Target, a DUF1330 domain-containing protein from Parvibaculaceae: MPSQITHPVEDRIARIMTAYAEHPEGSVPTKAQWDMLAGLPDTATVALINHFRFRERAVYPDGRATELNGHEAFGLYTAVSGDALTRAGGHFLMMSLPAGTLIGDDAQWDLVAIGQYQNPQGIFAIFEDPEYRDCFIHRTAALAAQRVSLCTM

Starting binder, a 70-residue minibinder: MTFEEESKELLYPLAKIMLGSEEVKDAVIEFLGTENGVDTYVLISDNYYVYMYINRKGDWSLLTLEREHN

Predicted complex (target, then binder):
Amino acid sequence: MPSQITHPVEDRIARIMTAYAEHPEGSVPTKAQWDMLAGLPDTATVALINHFRFRERAVYPDGRATELNGHEAFGLYTAVSGDALTRAGGHFLMMSLPAGTLIGDDAQWDLVAIGQYQNPQGIFAIFEDPEYRDCFIHRTAALAAQRVSLCTM
Amino acid sequence: MTFEEESKELLYPLAKIMLGSEEVKDAVIEFLGTENGVDTYVLISDNYYVYMYINRKGDWSLLTLEREHN
Repeated sequence: MPSQITHPVEDRIARIMTAYAEHPEGSVPTKAQWDMLAGLPDTATVALINHFRFRERAVYPDGRATELNGHEAFGLYTAVSGDALTRAGGHFLMMSLPAGTLIGDDAQWDLVAIGQYQNPQGIFAIFEDPEYRDCFIHRTAALAAQRVSLCTM
Repeated sequence: MTFEEESKELLYPLAKIMLGSEEVKDAVIEFLGTENGVDTYVLISDNYYVYMYINRKGDWSLLTLEREHN
């Protein structure tokens, strides 16, 4: 009775990366970043600390024309992504249009948000959500820059 | 007041992002007052409060989640 040794988490990561392949570098986690997430204990509560900077005009990776600014395009993503986050077992703890940068001289972030998931599997789950996958192009189109820090709680 | 009504229309979509549509579908947003040019609102849902702080210039805001204590 032969069996093939499989690496389910590696297969899961590969499927996600294939599904998001049209997004440019920096818009989605790299293989190494997915591996870092996969290395966390299954019981760890996790937080994503998001810093976003919007483009002046949205730029879609599929080349579609648009008159949306970045903030408007991001709204198309958030119209769908809140329910996807809930289905993945998460919610935001905080959202802010920052008053400014207190320390540091190079970052002008437009939105800071802290999302919480019950465990690392929620982050895999939201990327696998078909509605999230389909709306993610709007996030890519909206953002001139982002930084998403993965923290355990 | 008209300003209050416009503010609530802007804040409800943000709460939906934070908590999802099901949690906020019957939620109530109450205006708590203005101090030093900052308007404070609270969204009350079955499981959570969301405190919402908006300066009247419109150049910053803060929304924070608090779990219902009872």

The site combines a helical patch of the target (T78, D83, T86) with a strand running from H91 to S96 and the loop beyond it. The binder's fourth strand pairs with that strand, while binder residues L14, I17, M18, L19 and S21 meet the target's M95, F92 and helical patch. All structures and binding changes here are computed, with none measured. Each design makes one edit to the parent, the best binder so far.

## Design 1: V38I

V38I likely makes the binder tighter than its parent, the starting sequence. Neither side chain at this second-strand position touches the target steadily. However, binder W60 leaves target A99 for M95, S96 and L97, so the extra methylene may act indirectly through the binder's own packing. I38 is carried forward.

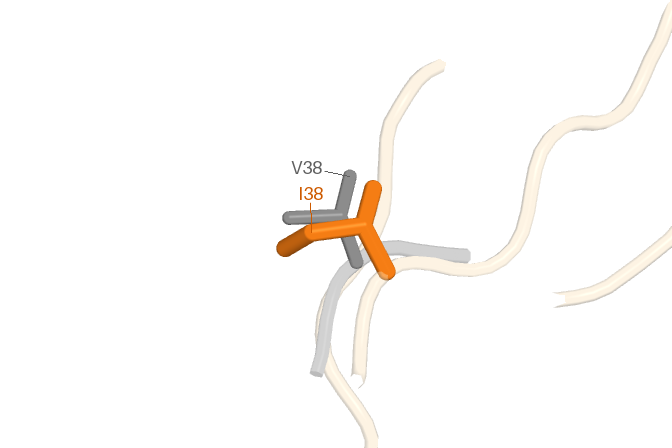
V38I, with no target residue nearby; close-ups show the old side chain gray, the new orange and target residues blue. Dashes in these pictures mark polar contacts in a single prediction; the description keeps to bonds found in a majority of the models.

## Design 2: S7A

The prediction for S7A is much poorer binding. S7, in the first helix, has no stable target contact, yet the variant cannot be placed reliably on the target. Interface contacts do not explain this loss.

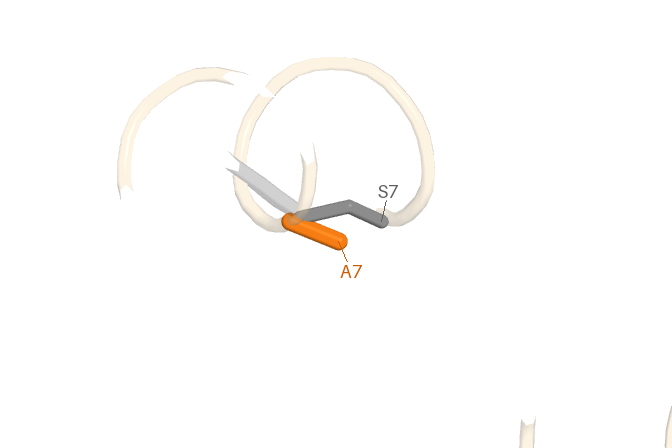
S7A, with no target residue close enough to draw.

## Design 3: S61A

Versus the parent, S61A is predicted to bind worse. This fourth-strand residue keeps its backbone hydrogen bonds to target S96 and L97, and its methyl now rests against L97. However, binder L14 loses target M95, and W60 loses M95 and S96. The small polar serine may help position its neighbors.

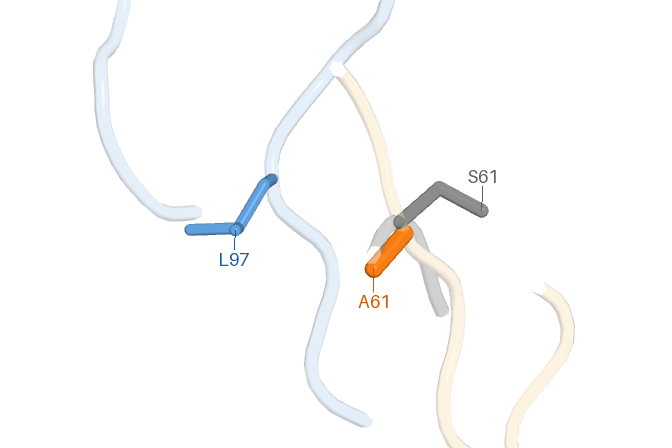
S61A beside target L97.

## Design 4: I17R

With I17R, the target is expected to find the binder a far looser partner. I17 lies against target T78 and F92 from the first helix; arginine retains only T78. The binder shifts, and its L14 and M18 both lose target M95. A long, charged side chain seems a poor substitute for isoleucine against an aromatic ring.

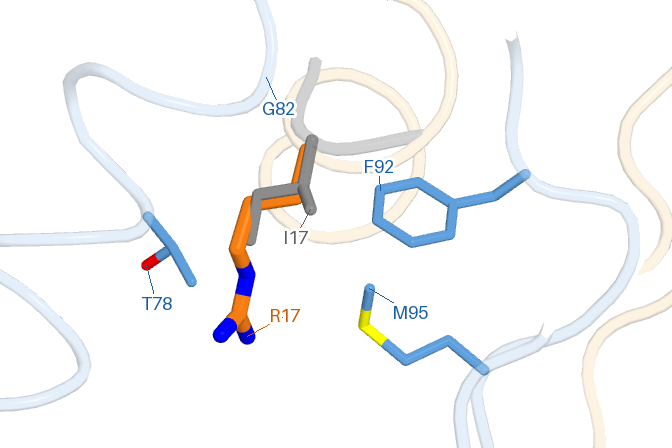
I17R with target T78, G82, F92 and M95.

## Design 5: T64P

The computed affinity of T64P comes out far behind the parent's. T64, in the fourth strand, only grazes target L93 and M94. Proline makes fuller contact with L93, but the strand's hydrogen bonds rearrange and binder M18 loses its backbone bond to target F92. Proline lacks an amide hydrogen and restricts the backbone, which probably disturbs strand pairing.

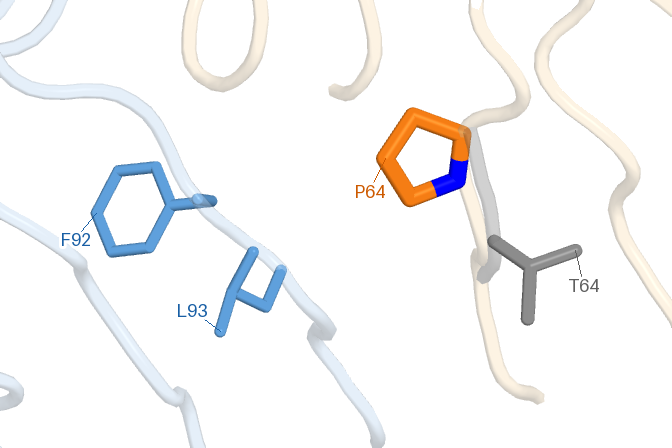
T64P near target F92 and L93, with the old binder laid onto the new pose.

## Design 6: S61E

In the modelled complex, S61E binds far less favorably than the parent. Serine's backbone bonds to target S96 and L97 disappear, and glutamate finds no lasting contact. Farther along, binder L62 loses target M94 and L63 loses its backbone bond to M95. Together with S61A, this suggests that serine's combination of small size and polarity matters.

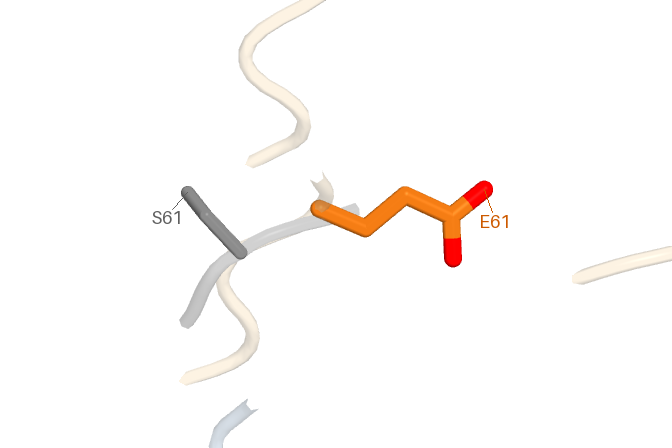
S61E, with no target residue close enough to draw.

## Design 7: L14A

L14A likely leaves the binder about as tight as the parent. Leucine in the first helix lies against target M95, which alanine scarcely reaches. Binder W60 also trades M95, S96 and L97 for A99. The L14 contact appears dispensable, and its loss alone is unlikely to explain the earlier setbacks. The parent keeps L14.

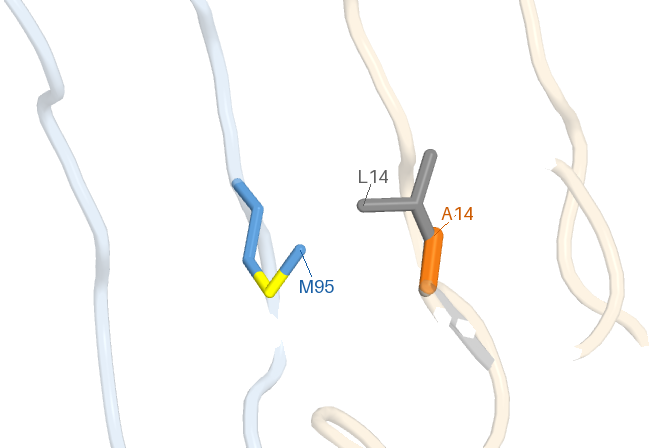
L14A beside target M95.

## Design 8: L62Y

For L62Y, the forecast is poorer binding. Leucine rests against target M94; tyrosine gives up that contact. The fourth strand slips by one residue, so the backbone bond to target M95 passes from binder L63 to Y62, and that to L97 from S61 to W60. The bulky ring may fit beside M94 less well than leucine does.

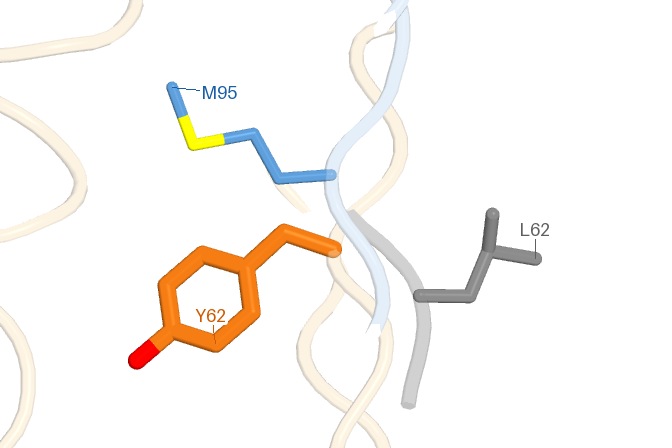
L62Y near target M95, with the old binder laid onto the new pose.

## Design 9: T64K

Compared with the parent, T64K is predicted to bind far worse. Threonine only brushes target L93 and M94, but with lysine no dependable complex emerges. Since proline also fares badly, threonine's short, β-branched side chain may matter by favoring the extended backbone needed for pairing.

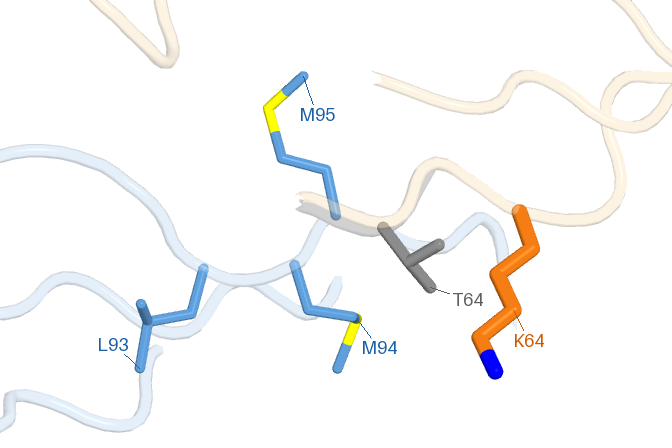
T64K near target L93, M94 and M95, with the variant laid onto the parent's pose.

## Design 10: M18E

If M18E is introduced, the target is expected to find a much looser partner. M18, in the first helix, forms a backbone hydrogen bond with target F92 and nestles against F92, M94 and M95. The glutamate variant has no convincing placement, plausibly because burying a carboxylate among these nonpolar groups is costly.

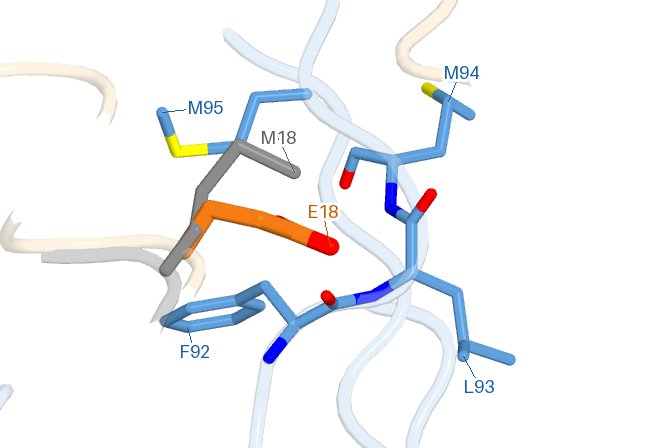
M18E near target F92, L93, M94 and M95, with the variant laid onto the parent's pose.

## Design 11: S21N

The predicted affinity of S21N falls far behind the parent's. S21, in the second helix, hydrogen-bonds to target D83 through both backbone and side chain, and asparagine does the same. Elsewhere, binder L14 and W60 lose target M95, and W60 loses S96. Similar losses are tolerated in L14A, so the contacts leave this large drop unexplained.

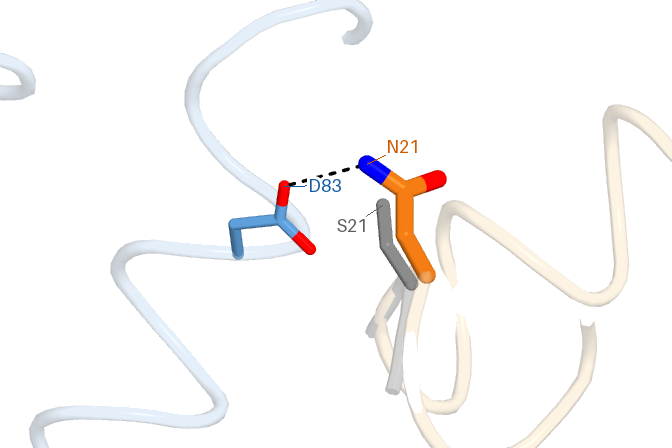
S21N beside target D83.

## Design 12: L62K

Modelled with the target, L62K binds much less favorably than the parent. Lysine replaces the leucine that meets target M94, and the binder's position becomes uncertain. With L62Y, this suggests that the spot prefers a medium-sized aliphatic group to a ring or a charge.

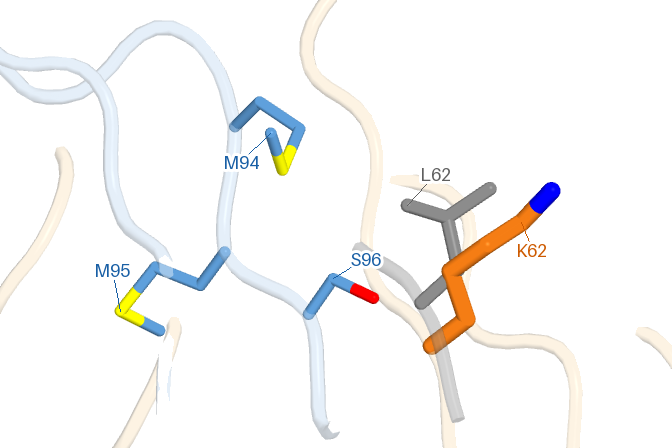
L62K near target M94, M95 and S96, with the variant laid onto the parent's pose.

## Design 13: L65E

L65E likely makes the binder tighter than the parent. L65, in the fourth strand, lies against target H91 and L93 and shares a backbone bond with L93, whereas glutamate makes no persistent contact. The strand slides by one residue: binder W60 now pairs with target L97, L62 pairs with M95, and the S61 side chain bonds to S96. L63 takes over the contact with M94.

Removing leucine's hold may allow this new alignment. L62Y slips similarly with a predicted loss, however, so the side chains presented in the new register probably matter too. V38I/L65E becomes the parent.

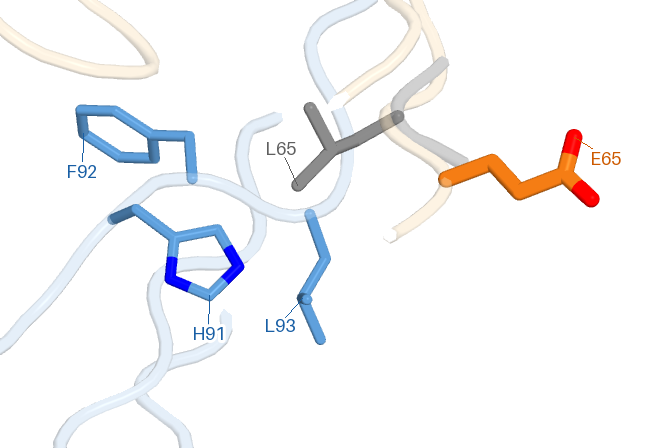
L65E with target H91, F92 and L93.

## Design 14: G20K

The computed verdict on G20K is much poorer binding. G20, in the loop between the first two helices, skims target G82, D83 and T86. Lysine presses against T86, and binder L19 loses its backbone hydrogen bond to that residue. Glycine's small size and flexibility probably let the loop approach closely.

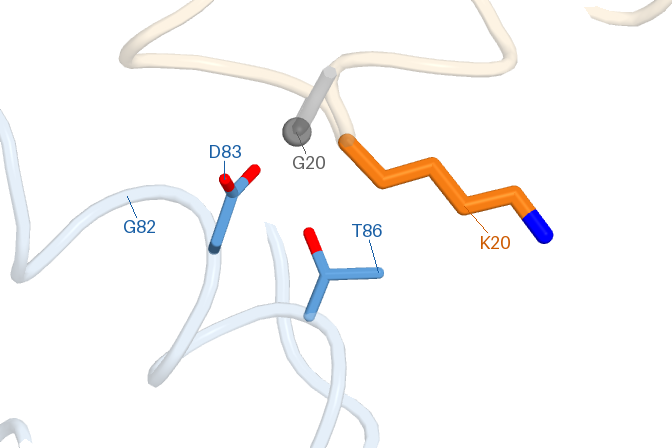
G20K with target G82, D83 and T86.

## Design 15: I38V

Versus the parent, I38V is predicted to bind about equally well. Again, neither residue makes steady contact with the target. Isoleucine's earlier advantage is therefore not evident once E65 is present, showing that an edit's value can depend on its background. The parent retains I38.

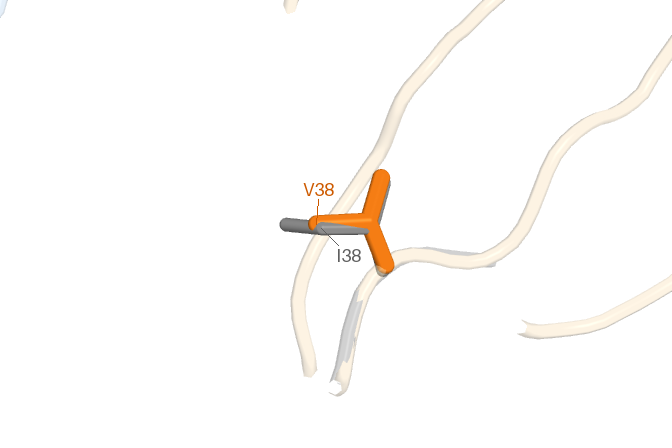
I38V, with no target residue close enough to draw.

## Design 16: L63I

With L63I, the target is expected to find an essentially unchanged partner. Leucine in the fourth strand contacts target M94, while isoleucine only grazes L93. Isoleucine's preference for strands may offset the lost contact. L63 stays.

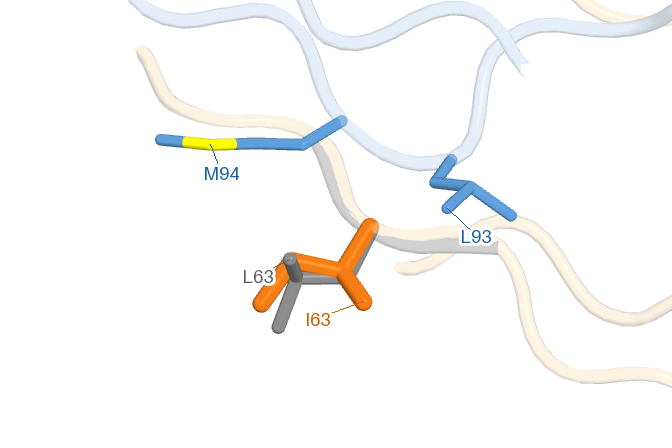
L63I with target L93 and M94.

## Design 17: D59E

The predicted affinity of D59E comes out about even with the parent's. Both acidic residues, early in the fourth strand, make only glancing contact with target L97, so the extra length apparently adds nothing. D59 stays.

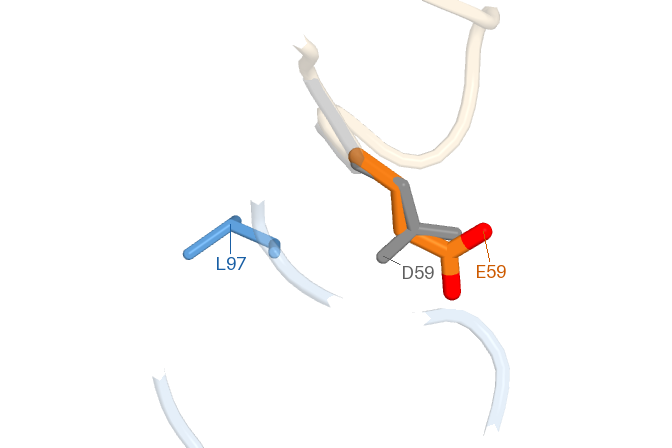
D59E beside target L97.

## The resulting binder

The best design is V38I/L65E, predicted to bind far better than the starting binder, with a confidently modelled interface.

Its sequence: MTFEEESKELLYPLAKIMLGSEEVKDAVIEFLGTENGIDTYVLISDNYYVYMYINRKGDWSLLTEEREHN

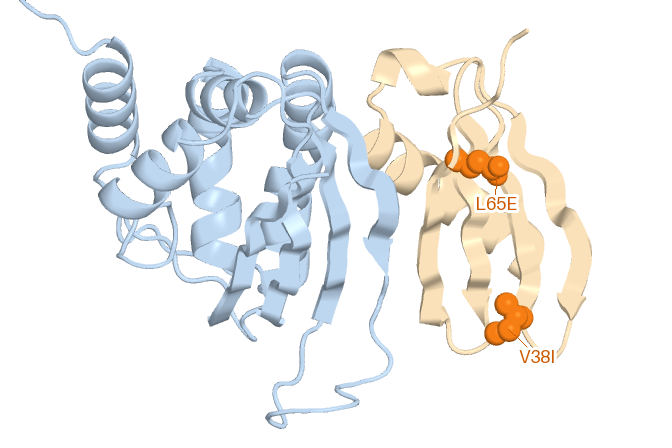
The whole final complex, with the target pale blue, the binder pale orange and the side chains changed from the start as orange spheres.

The predictions favor a binder that pairs a strand with the target's L93 to L97 stretch. Here binder W60, L62 and T64 form backbone bonds with target L97, M95 and L93, respectively. W60 also covers target M95 through L97 and L111, while L63 meets M94 and Y48 meets H91. Glutamate is favored over leucine at binder position 65, apparently for the strand alignment it permits. Before that realignment, the predictions prefer serine at 61, leucine at 62 and threonine at 64, and all three remain in the final interface.

Beside the strand, they favor nonpolar side chains, binder I17 and M18, against target F92 and its neighbors. At the target's helical patch, they favor glycine at binder position 20 and serine at 21, with L19 bonded to target T86 and S21 to D83. They disfavor charges at binder positions 17 and 18, larger residues at 20 and 21, proline at 64, and alanine at 7 despite its lack of a known interface role.